# Substitutions in a nanobody against a bacterial DUF2283 domain-containing protein

Target, a DUF2283 domain-containing protein: MRLLYDEHGDVLDVFFTEHESEVAKAGYELRKGIVLYLTAKMLPAQLTLVNYHRLTQLPAIHFDELAAHSGQIRKKLLRVVSTPPLSAILRIDPKTNYGHIMSPALLDVCVA

Starting nanobody, numbered sequentially along the chain: DVQLVESGGGLVQPGGSLRLSCAASESRFSAYPMAWYRQGPGEQRELVAVINRYGKTDYADSVKGRFTISRDNAKNMVYLLMSNLRPEDTAVYYCNRLDGGPWGQGTQVTVSS

Predicted starting complex, target first:
Amino acid sequence: MRLLYDEHGDVLDVFFTEHESEVAKAGYELRKGIVLYLTAKMLPAQLTLVNYHRLTQLPAIHFDELAAHSGQIRKKLLRVVSTPPLSAILRIDPKTNYGHIMSPALLDVCVA
Amino acid sequence: DVQLVESGGGLVQPGGSLRLSCAASESRFSAYPMAWYRQGPGEQRELVAVINRYGKTDYADSVKGRFTISRDNAKNMVYLLMSNLRPEDTAVYYCNRLDGGPWGQGTQVTVSS
Repeated sequence: MRLLYDEHGDVLDVFFTEHESEVAKAGYELRKGIVLYLTAKMLPAQLTLVNYHRLTQLPAIHFDELAAHSGQIRKKLLRVVSTPPLSAILRIDPKTNYGHIMSPALLDVCVA
Repeated sequence: DVQLVESGGGLVQPGGSLRLSCAASESRFSAYPMAWYRQGPGEQRELVAVINRYGKTDYADSVKGRFTISRDNAKNMVYLLMSNLRPEDTAVYYCNRLDGGPWGQGTQVTVSS
């Protein structure tokens, strides 16, 4: 996976595809400012974290938009977030929909 | 955020051009991929064009080569330049974040001779 950090906007983009210029076809906001983008095959393409530093400082994050999904869409989203590569970044309790950002490393990022 | 205002639609003859505009009130507009959707009579809303925050674009096959999406992050604007319009392009056009959310009123495009 590849990280791009926009220091001016405090936006972290995480790309999971081999081609960083690939444009996702669907997005799912898990909570305000945390958006998961998927390929047409429902595979992870990108994760976007808006106000990244603020998000990492929260003691717990409520993934309320994820909680609002139901049925097959929710099952697919939970599968994506609970397995690699997303499980290395997000920790979400599917019963409570509370979680944390699991990015402990300070990373050098390129401004795109 | 939830306030999106589409404009620039109208009645146009086949082969004509229109430029749609989308004004977004959200201050973090530049952080998100944006998209244009359209919904024809009795049809489901369909994705027409997408542009990510870095300016990379993609299009539905039905509009490739005829439509161009662009954005101006300083003005919180997204545009859709539509060329060589066909009657099949008749629809209400909506802009939104690619992840969806509350929809604006849209702007009607009617292509008729």

All structures and binding changes here are computed from predicted interfaces, not measured.

## Variant 1: K56E + T57A

Does K56E + T57A make the predicted association less stable?

Result: No, modelled stability is about the same, and the starting sequence remains the parent. In the binder's CDR2, Lys56 rests against target Val23, whereas Glu56 lies beside the like-charged target Glu20. Ala57 gives up only a glancing contact with target Val23. Neither original side chain appears essential.

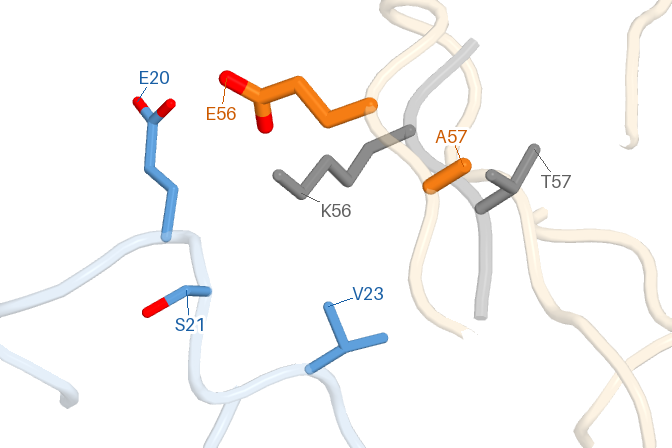
K56E + T57A near target Glu20, Ser21 and Val23, with old side chains gray, new ones orange and target residues blue. Dashes in these pictures mark polar contacts in a single prediction; the text follows the consensus of the predictions, so the two can differ.

## Variant 2: K56L + G100I

If we make K56L + G100I, do we lose predicted affinity?

Result: No, we gain a great deal in the model, and this becomes the parent sequence. Leu56 only grazes target Val23. In CDR3, where Gly100 had no steady contact, Ile100 lies against target Gly27 and Glu29, and binder Asp99 no longer sits near that like-charged glutamate. Covering this strand with a nonpolar side chain plausibly helps, although the substitutions are not tested separately.

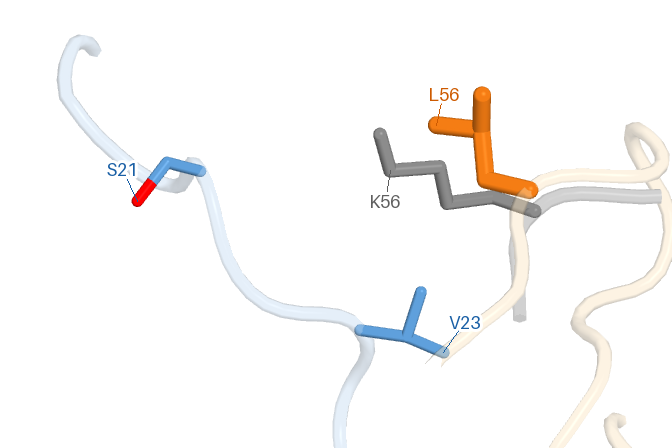
K56L beside target Ser21 and Val23.

## Variant 3: R53K + L98Y

True or false: R53K + L98Y is predicted to bind less tightly than the parent sequence.

Result: True, far less tightly in the model. In the parent, binder Arg53 forms a salt bridge with target Asp6, and Leu98 nestles against target Lys25 and Tyr37. The variant cannot be placed reliably, so its contacts are unknown. A tyrosine may be too bulky at 98, but either substitution could contribute.

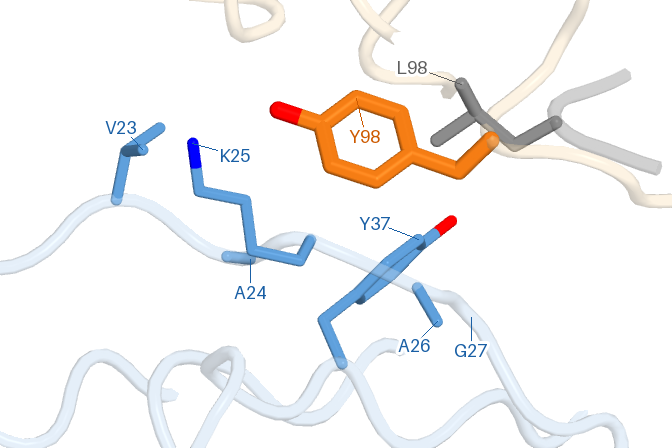
L98Y near target Ala24, Lys25, Ala26 and Tyr37.

## Variant 4: P33F + I100Y

Is P33F + I100Y bad news for predicted binding?

Result: Yes, modelled binding is weaker. In CDR1, Pro33 touches only target Tyr37. Phe33 also reaches target Ala24 and Gln46 and makes a backbone hydrogen bond to that tyrosine. Tyr100, however, loses the isoleucine's hold on target Gly27 and Glu29, which may outweigh the added contacts.

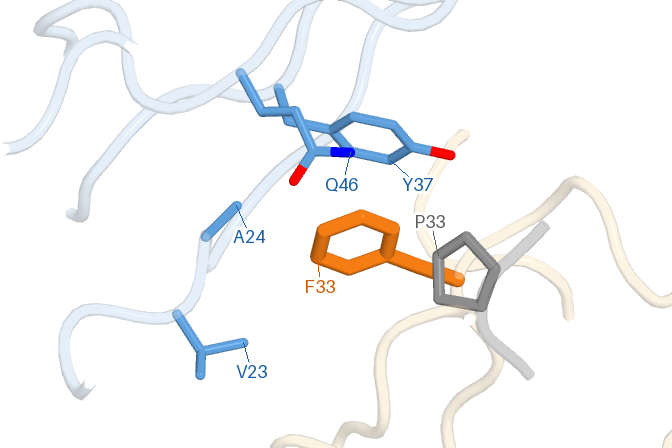
P33F among target Ala24, Tyr37 and Gln46.

## Variant 5: D99N + I100G

How would D99N + I100G change the binder's modelled engagement with the target?

Result: It greatly weakens predicted engagement. Unlike the parent's Asp99, Asn99 settles against target Gly27 and Val35 and hydrogen-bonds to target Tyr37. But Gly100 has no side chain to cover target Gly27 and Glu29, and binder Ala31 and Tyr32 also lose contacts. The pattern suggests that Ile100 matters.

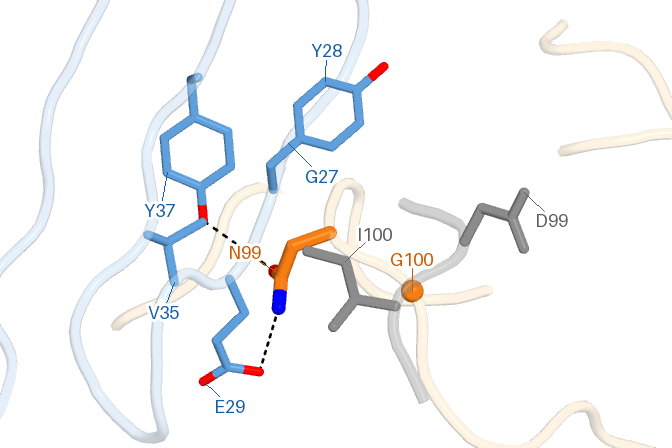
D99N + I100G near target Gly27, Glu29, Val35 and Tyr37.

## Variant 6: P33S + I100L

Could P33S + I100L weaken the predicted interaction?

Result: Yes, it likely does. Ser33 keeps the proline's contact with target Tyr37 and adds a backbone hydrogen bond. Leu100 still covers target Gly27 and Glu29 and extends to target Tyr28 and Val35. These contacts do not explain the decline.

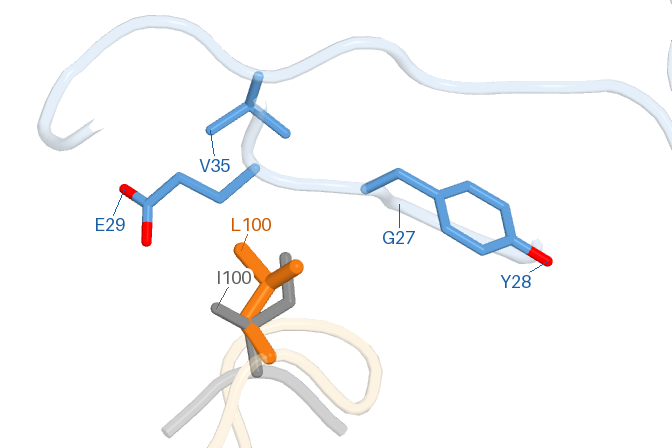
I100L against target Gly27, Tyr28, Glu29 and Val35.

## Variant 7: R28M + P33Y

Does R28M + P33Y make the predicted association less stable?

Result: No, modelled stability is about the same, and the parent sequence stays. In CDR1, Met28 keeps the arginine's contact with target Val50 but loses its hydrogen bonds to target Asn51 and the Gly9 backbone. Tyr33 spans target Ala24, Tyr37 and Gln46, hydrogen-bonding to the glutamine. A loss and a gain may be cancelling.

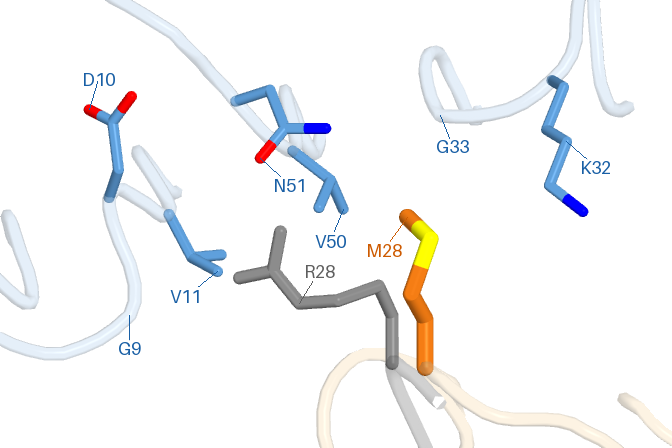
R28M near target Gly9, Val50 and Asn51.

## Variant 8: R28Y + T57A + I100G

If we make R28Y + T57A + I100G, do we lose predicted affinity?

Result: Yes, it falls steeply in the model, and no trustworthy binding arrangement emerges. The variant removes both the arginine that hydrogen-bonds to target Gly9 and Asn51 and the isoleucine covering target Gly27 and Glu29. These are likelier causes than T57A, which was tolerated in variant 1.

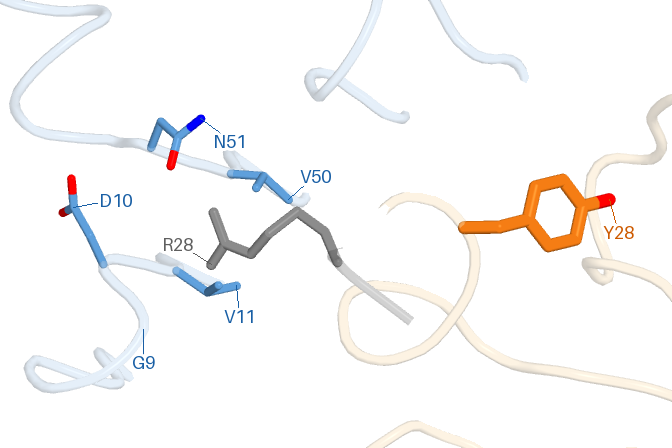
R28Y near target Gly9, Val50 and Asn51, with the variant overlaid on the parent's pose.

## Variant 9: R28I + Y32W

True or false: R28I + Y32W is predicted to bind less tightly than the parent sequence.

Result: True, modelled binding is much weaker. Ile28 makes no steady contact, giving up target Gly9, Val50 and Asn51. Trp32 keeps the tyrosine's contacts with target Val35 and Val50 and adds target Gly33 and Thr48. The broader ring evidently does not rescue this pair.

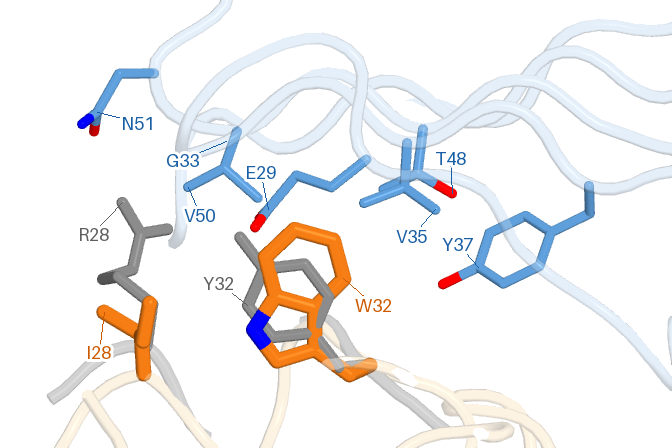
R28I + Y32W near target Gly33, Val35, Thr48, Val50 and Asn51.

## Variant 10: R28W + A31W

Is R28W + A31W bad news for predicted binding?

Result: Yes, very bad news in the model. Trp28 retains none of the arginine's contacts. Trp31 touches target Val11, as the alanine does, and reaches target Val50. Farther away, binder Leu47, Asp58 and Leu98 all stop pressing against target Lys25, suggesting that the large rings shift the binder's seating.

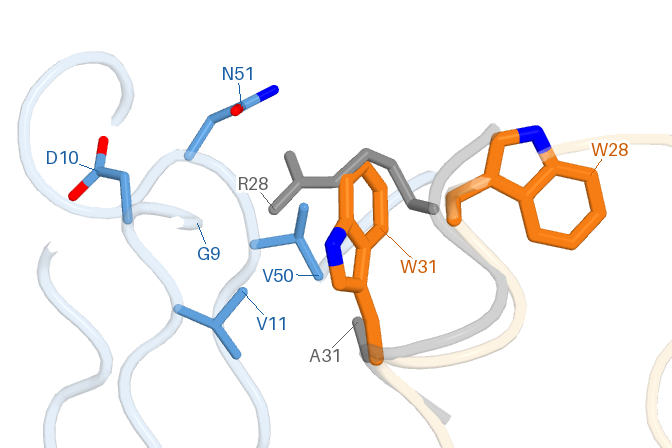
R28W + A31W near target Gly9, Val11, Val50 and Asn51.

## Variant 11: P33M + D58N

How would P33M + D58N change the binder's modelled engagement with the target?

Result: It strengthens predicted engagement, and this becomes the parent sequence. Met33 extends beyond the proline's reach to target Ala24 and Gln46 and makes a backbone hydrogen bond to target Tyr37. In CDR2, Asn58 trades the aspartate's salt bridge with target Lys25 for contact with target Val23. Binder Leu98 also gains target Ala24 and Ala26. Flexible methionine may fill this site well, though it shares the credit with D58N.

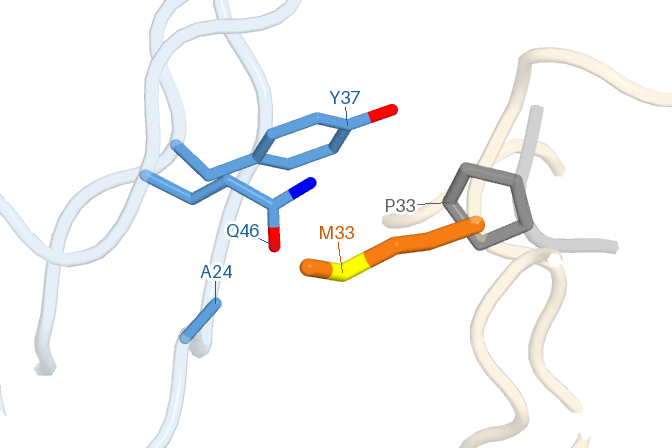
P33M among target Ala24, Tyr37 and Gln46.

## Variant 12: R28P + R53Y + Y54H

Could R28P + R53Y + Y54H weaken the predicted interaction?

Result: Yes, it likely weakens it severely. Pro28 loses the arginine's contacts with target Lys32 and Val50. Tyr53 replaces the salt bridge to target Asp6 with a hydrogen bond. The smaller His54 keeps target Leu4 and Asp13 but misses target Phe15. Binder Arg97 also loses its salt bridge to target Glu29, so several losses may add up.

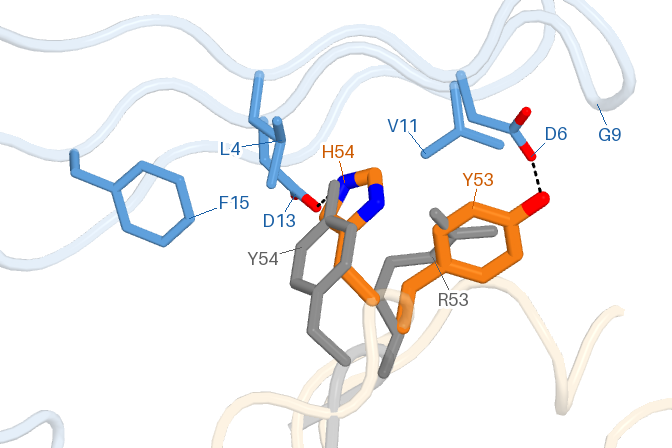
R53Y + Y54H near target Leu4, Asp6, Asp13 and Phe15.

## Variant 13: Y32S + L98K

Does Y32S + L98K make the predicted association less stable?

Result: Yes, far less stable in the model, with the binder's placement left uncertain. In the parent, binder Tyr32 touches target Val35 and hydrogen-bonds to target Glu29, while Leu98 lies across target Ala24, Lys25, Ala26 and Tyr37. Serine is probably too short to replace the ring, and lysine would bring a charge to a largely nonpolar contact.

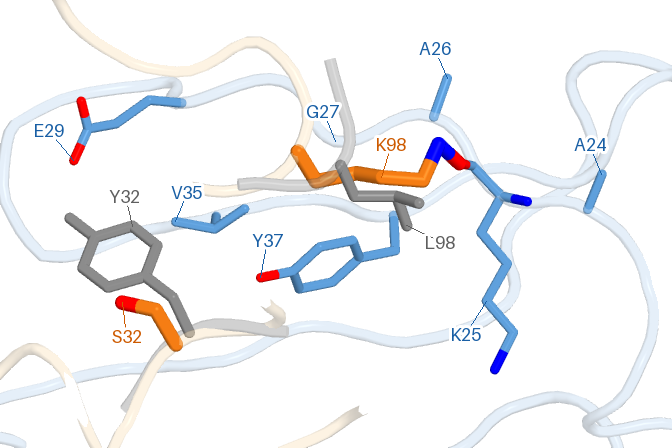
Y32S + L98K near target Ala24, Lys25, Ala26, Glu29, Val35 and Tyr37.

## Variant 14: R53Y + Y54L

If we make R53Y + Y54L, do we lose predicted affinity?

Result: Yes, it drops sharply in the model, and no dependable complex is found. Tyr53 lacks the charge that pairs with target Asp6. Leu54 lacks both the ring lying against target Leu4 and Phe15 and the hydroxyl available to target Asp13. This acidic patch seems to favor charged and polar partners.

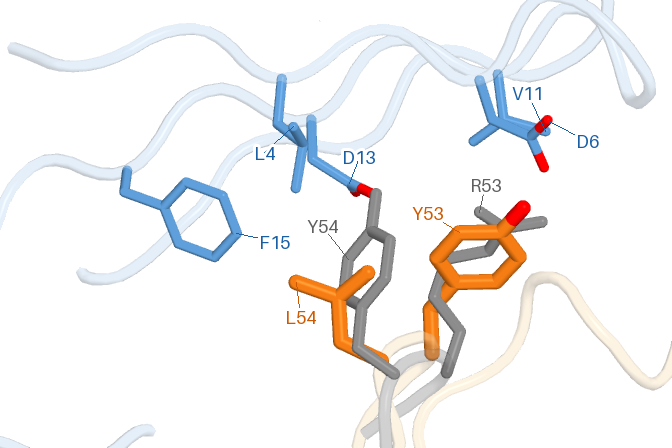
R53Y + Y54L near target Leu4, Asp6, Asp13 and Phe15, with the variant overlaid on the parent's pose.

## Variant 15: A31Y + I100Q

True or false: A31Y + I100Q is predicted to bind less tightly than the parent sequence.

Result: True, much less tightly in the model. Tyr31 leaves the alanine's partner, target Val11, for target Val50, which binder Arg28 no longer touches. Polar Gln100 keeps target Gly27 but loses target Glu29. Crowding in CDR1 and thinner coverage by CDR3 could both contribute.

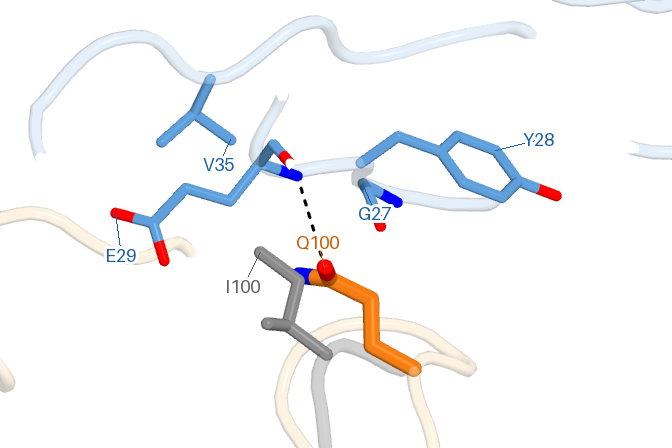
I100Q near target Gly27, Tyr28, Glu29 and Val35.

## Variant 16: R53K + D99N + G101K

Is R53K + D99N + G101K bad news for predicted binding?

Result: No, it is good news in the model, and this becomes the parent sequence. Lys53 moves the salt bridge from target Asp6 to Asp13. Asn99 rests on target Ala26, which the aspartate only brushed. Where Gly101 had no steady partner, Lys101 pairs with Glu65 on a target helix. The added positive charge plausibly suits this acidic surface. R53K and D99N are thus tolerable here, which points toward L98Y and I100G in variants 3 and 5.

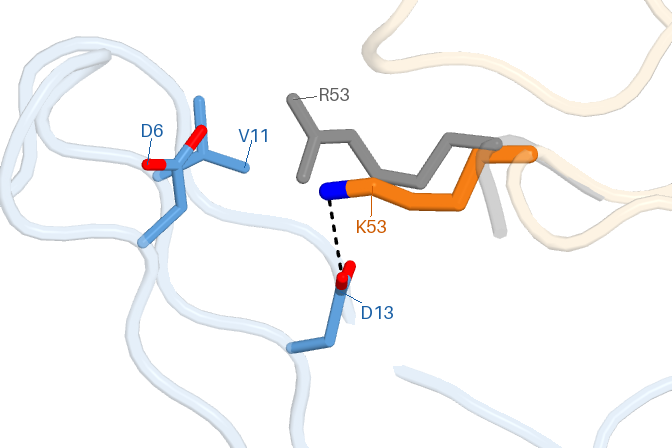
R53K near target Asp6, Val11 and Asp13.

## Variant 17: A31N + K101N

How would A31N + K101N change the binder's modelled engagement with the target?

Result: It weakens predicted engagement. Asn31 shifts from target Val11 to Val50, and binder Arg28 loses its hydrogen bond to target Asn51. Neutral Asn101 gives up the salt bridge with target Glu65. Either change could account for the decline.

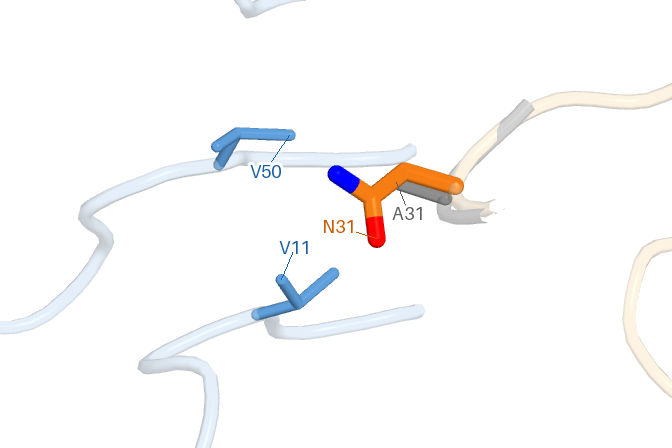
A31N beside target Val11 and Val50.

## Variant 18: Y32F + N99S

Could Y32F + N99S weaken the predicted interaction?

Result: Yes, it likely does. Phe32 keeps target Val35 and Val50 and adds target Thr48, while Ser99 touches target Ala26 as the asparagine does. Binder Asn58 loses its hydrogen bond to target Lys25, but the local contacts offer no clear explanation.

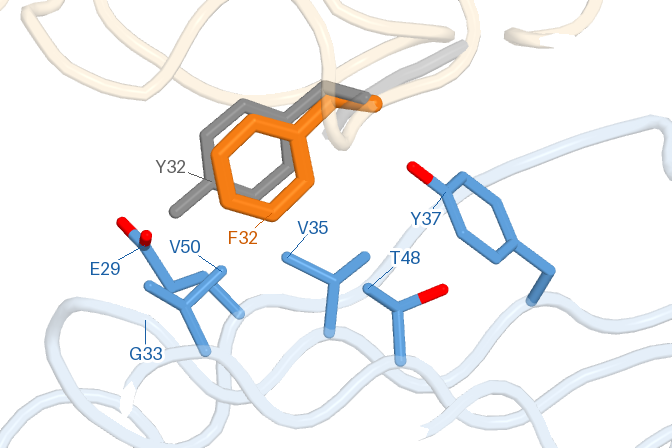
Y32F near target Val35, Thr48 and Val50.

## What this target wants from a binder

Variant 16 is the best design overall, carrying P33M, R53K, K56L, D58N, D99N, G100I and G101K. Its interface is modelled with confidence, and its predicted binding is far stronger than that of the starting nanobody.

Final sequence: DVQLVESGGGLVQPGGSLRLSCAASESRFSAYMMAWYRQGPGEQRELVAVINKYGLTNYADSVKGRFTISRDNAKNMVYLLMSNLRPEDTAVYYCNRLNIKPWGQGTQVTVSS

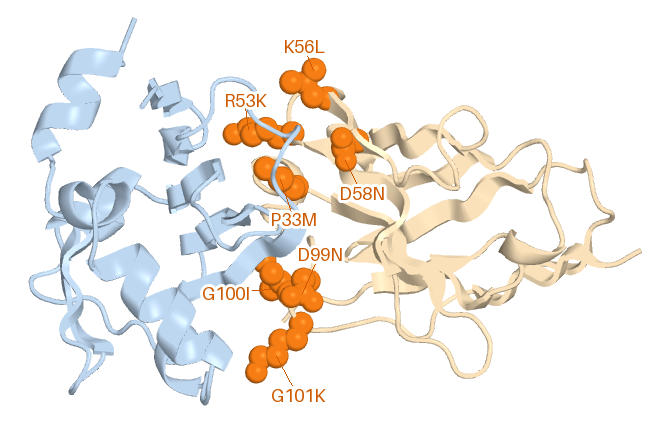
The final complex, with the target pale blue, the binder pale orange and side chains that differ from the start as orange spheres.

The predictions favor nonpolar side chains on the target's strands: binder Met33 against target Ala24, Tyr37 and Gln46, Leu98 across target Ala24 to Ala26, and Ile100 over target Gly27, Glu29 and Val35. They also favor tyrosine at binder position 32, against target Val35 and Val50, and at 54, where it touches target Leu4 and Phe15 and hydrogen-bonds to target Asp13.

Around these, the model favors positive charges facing acids, with binder Lys53, Arg97 and Lys101 meeting target Asp13, Glu29 and Glu65, respectively. Neutral asparagine suits binder positions 58 and 99. Position 28 appears to need a long, flexible side chain that reaches target Val50, and position 31 a small one beside target Val11.

The predictions argue against rings or branched side chains at binder position 28, enlarging Ala31, removing the charge at 53 or 101, and replacing Tyr32, Tyr54, Leu98 or Ile100. Because every variant combines substitutions, these preferences remain inferences, and extra contacts alone do not ensure better predicted binding.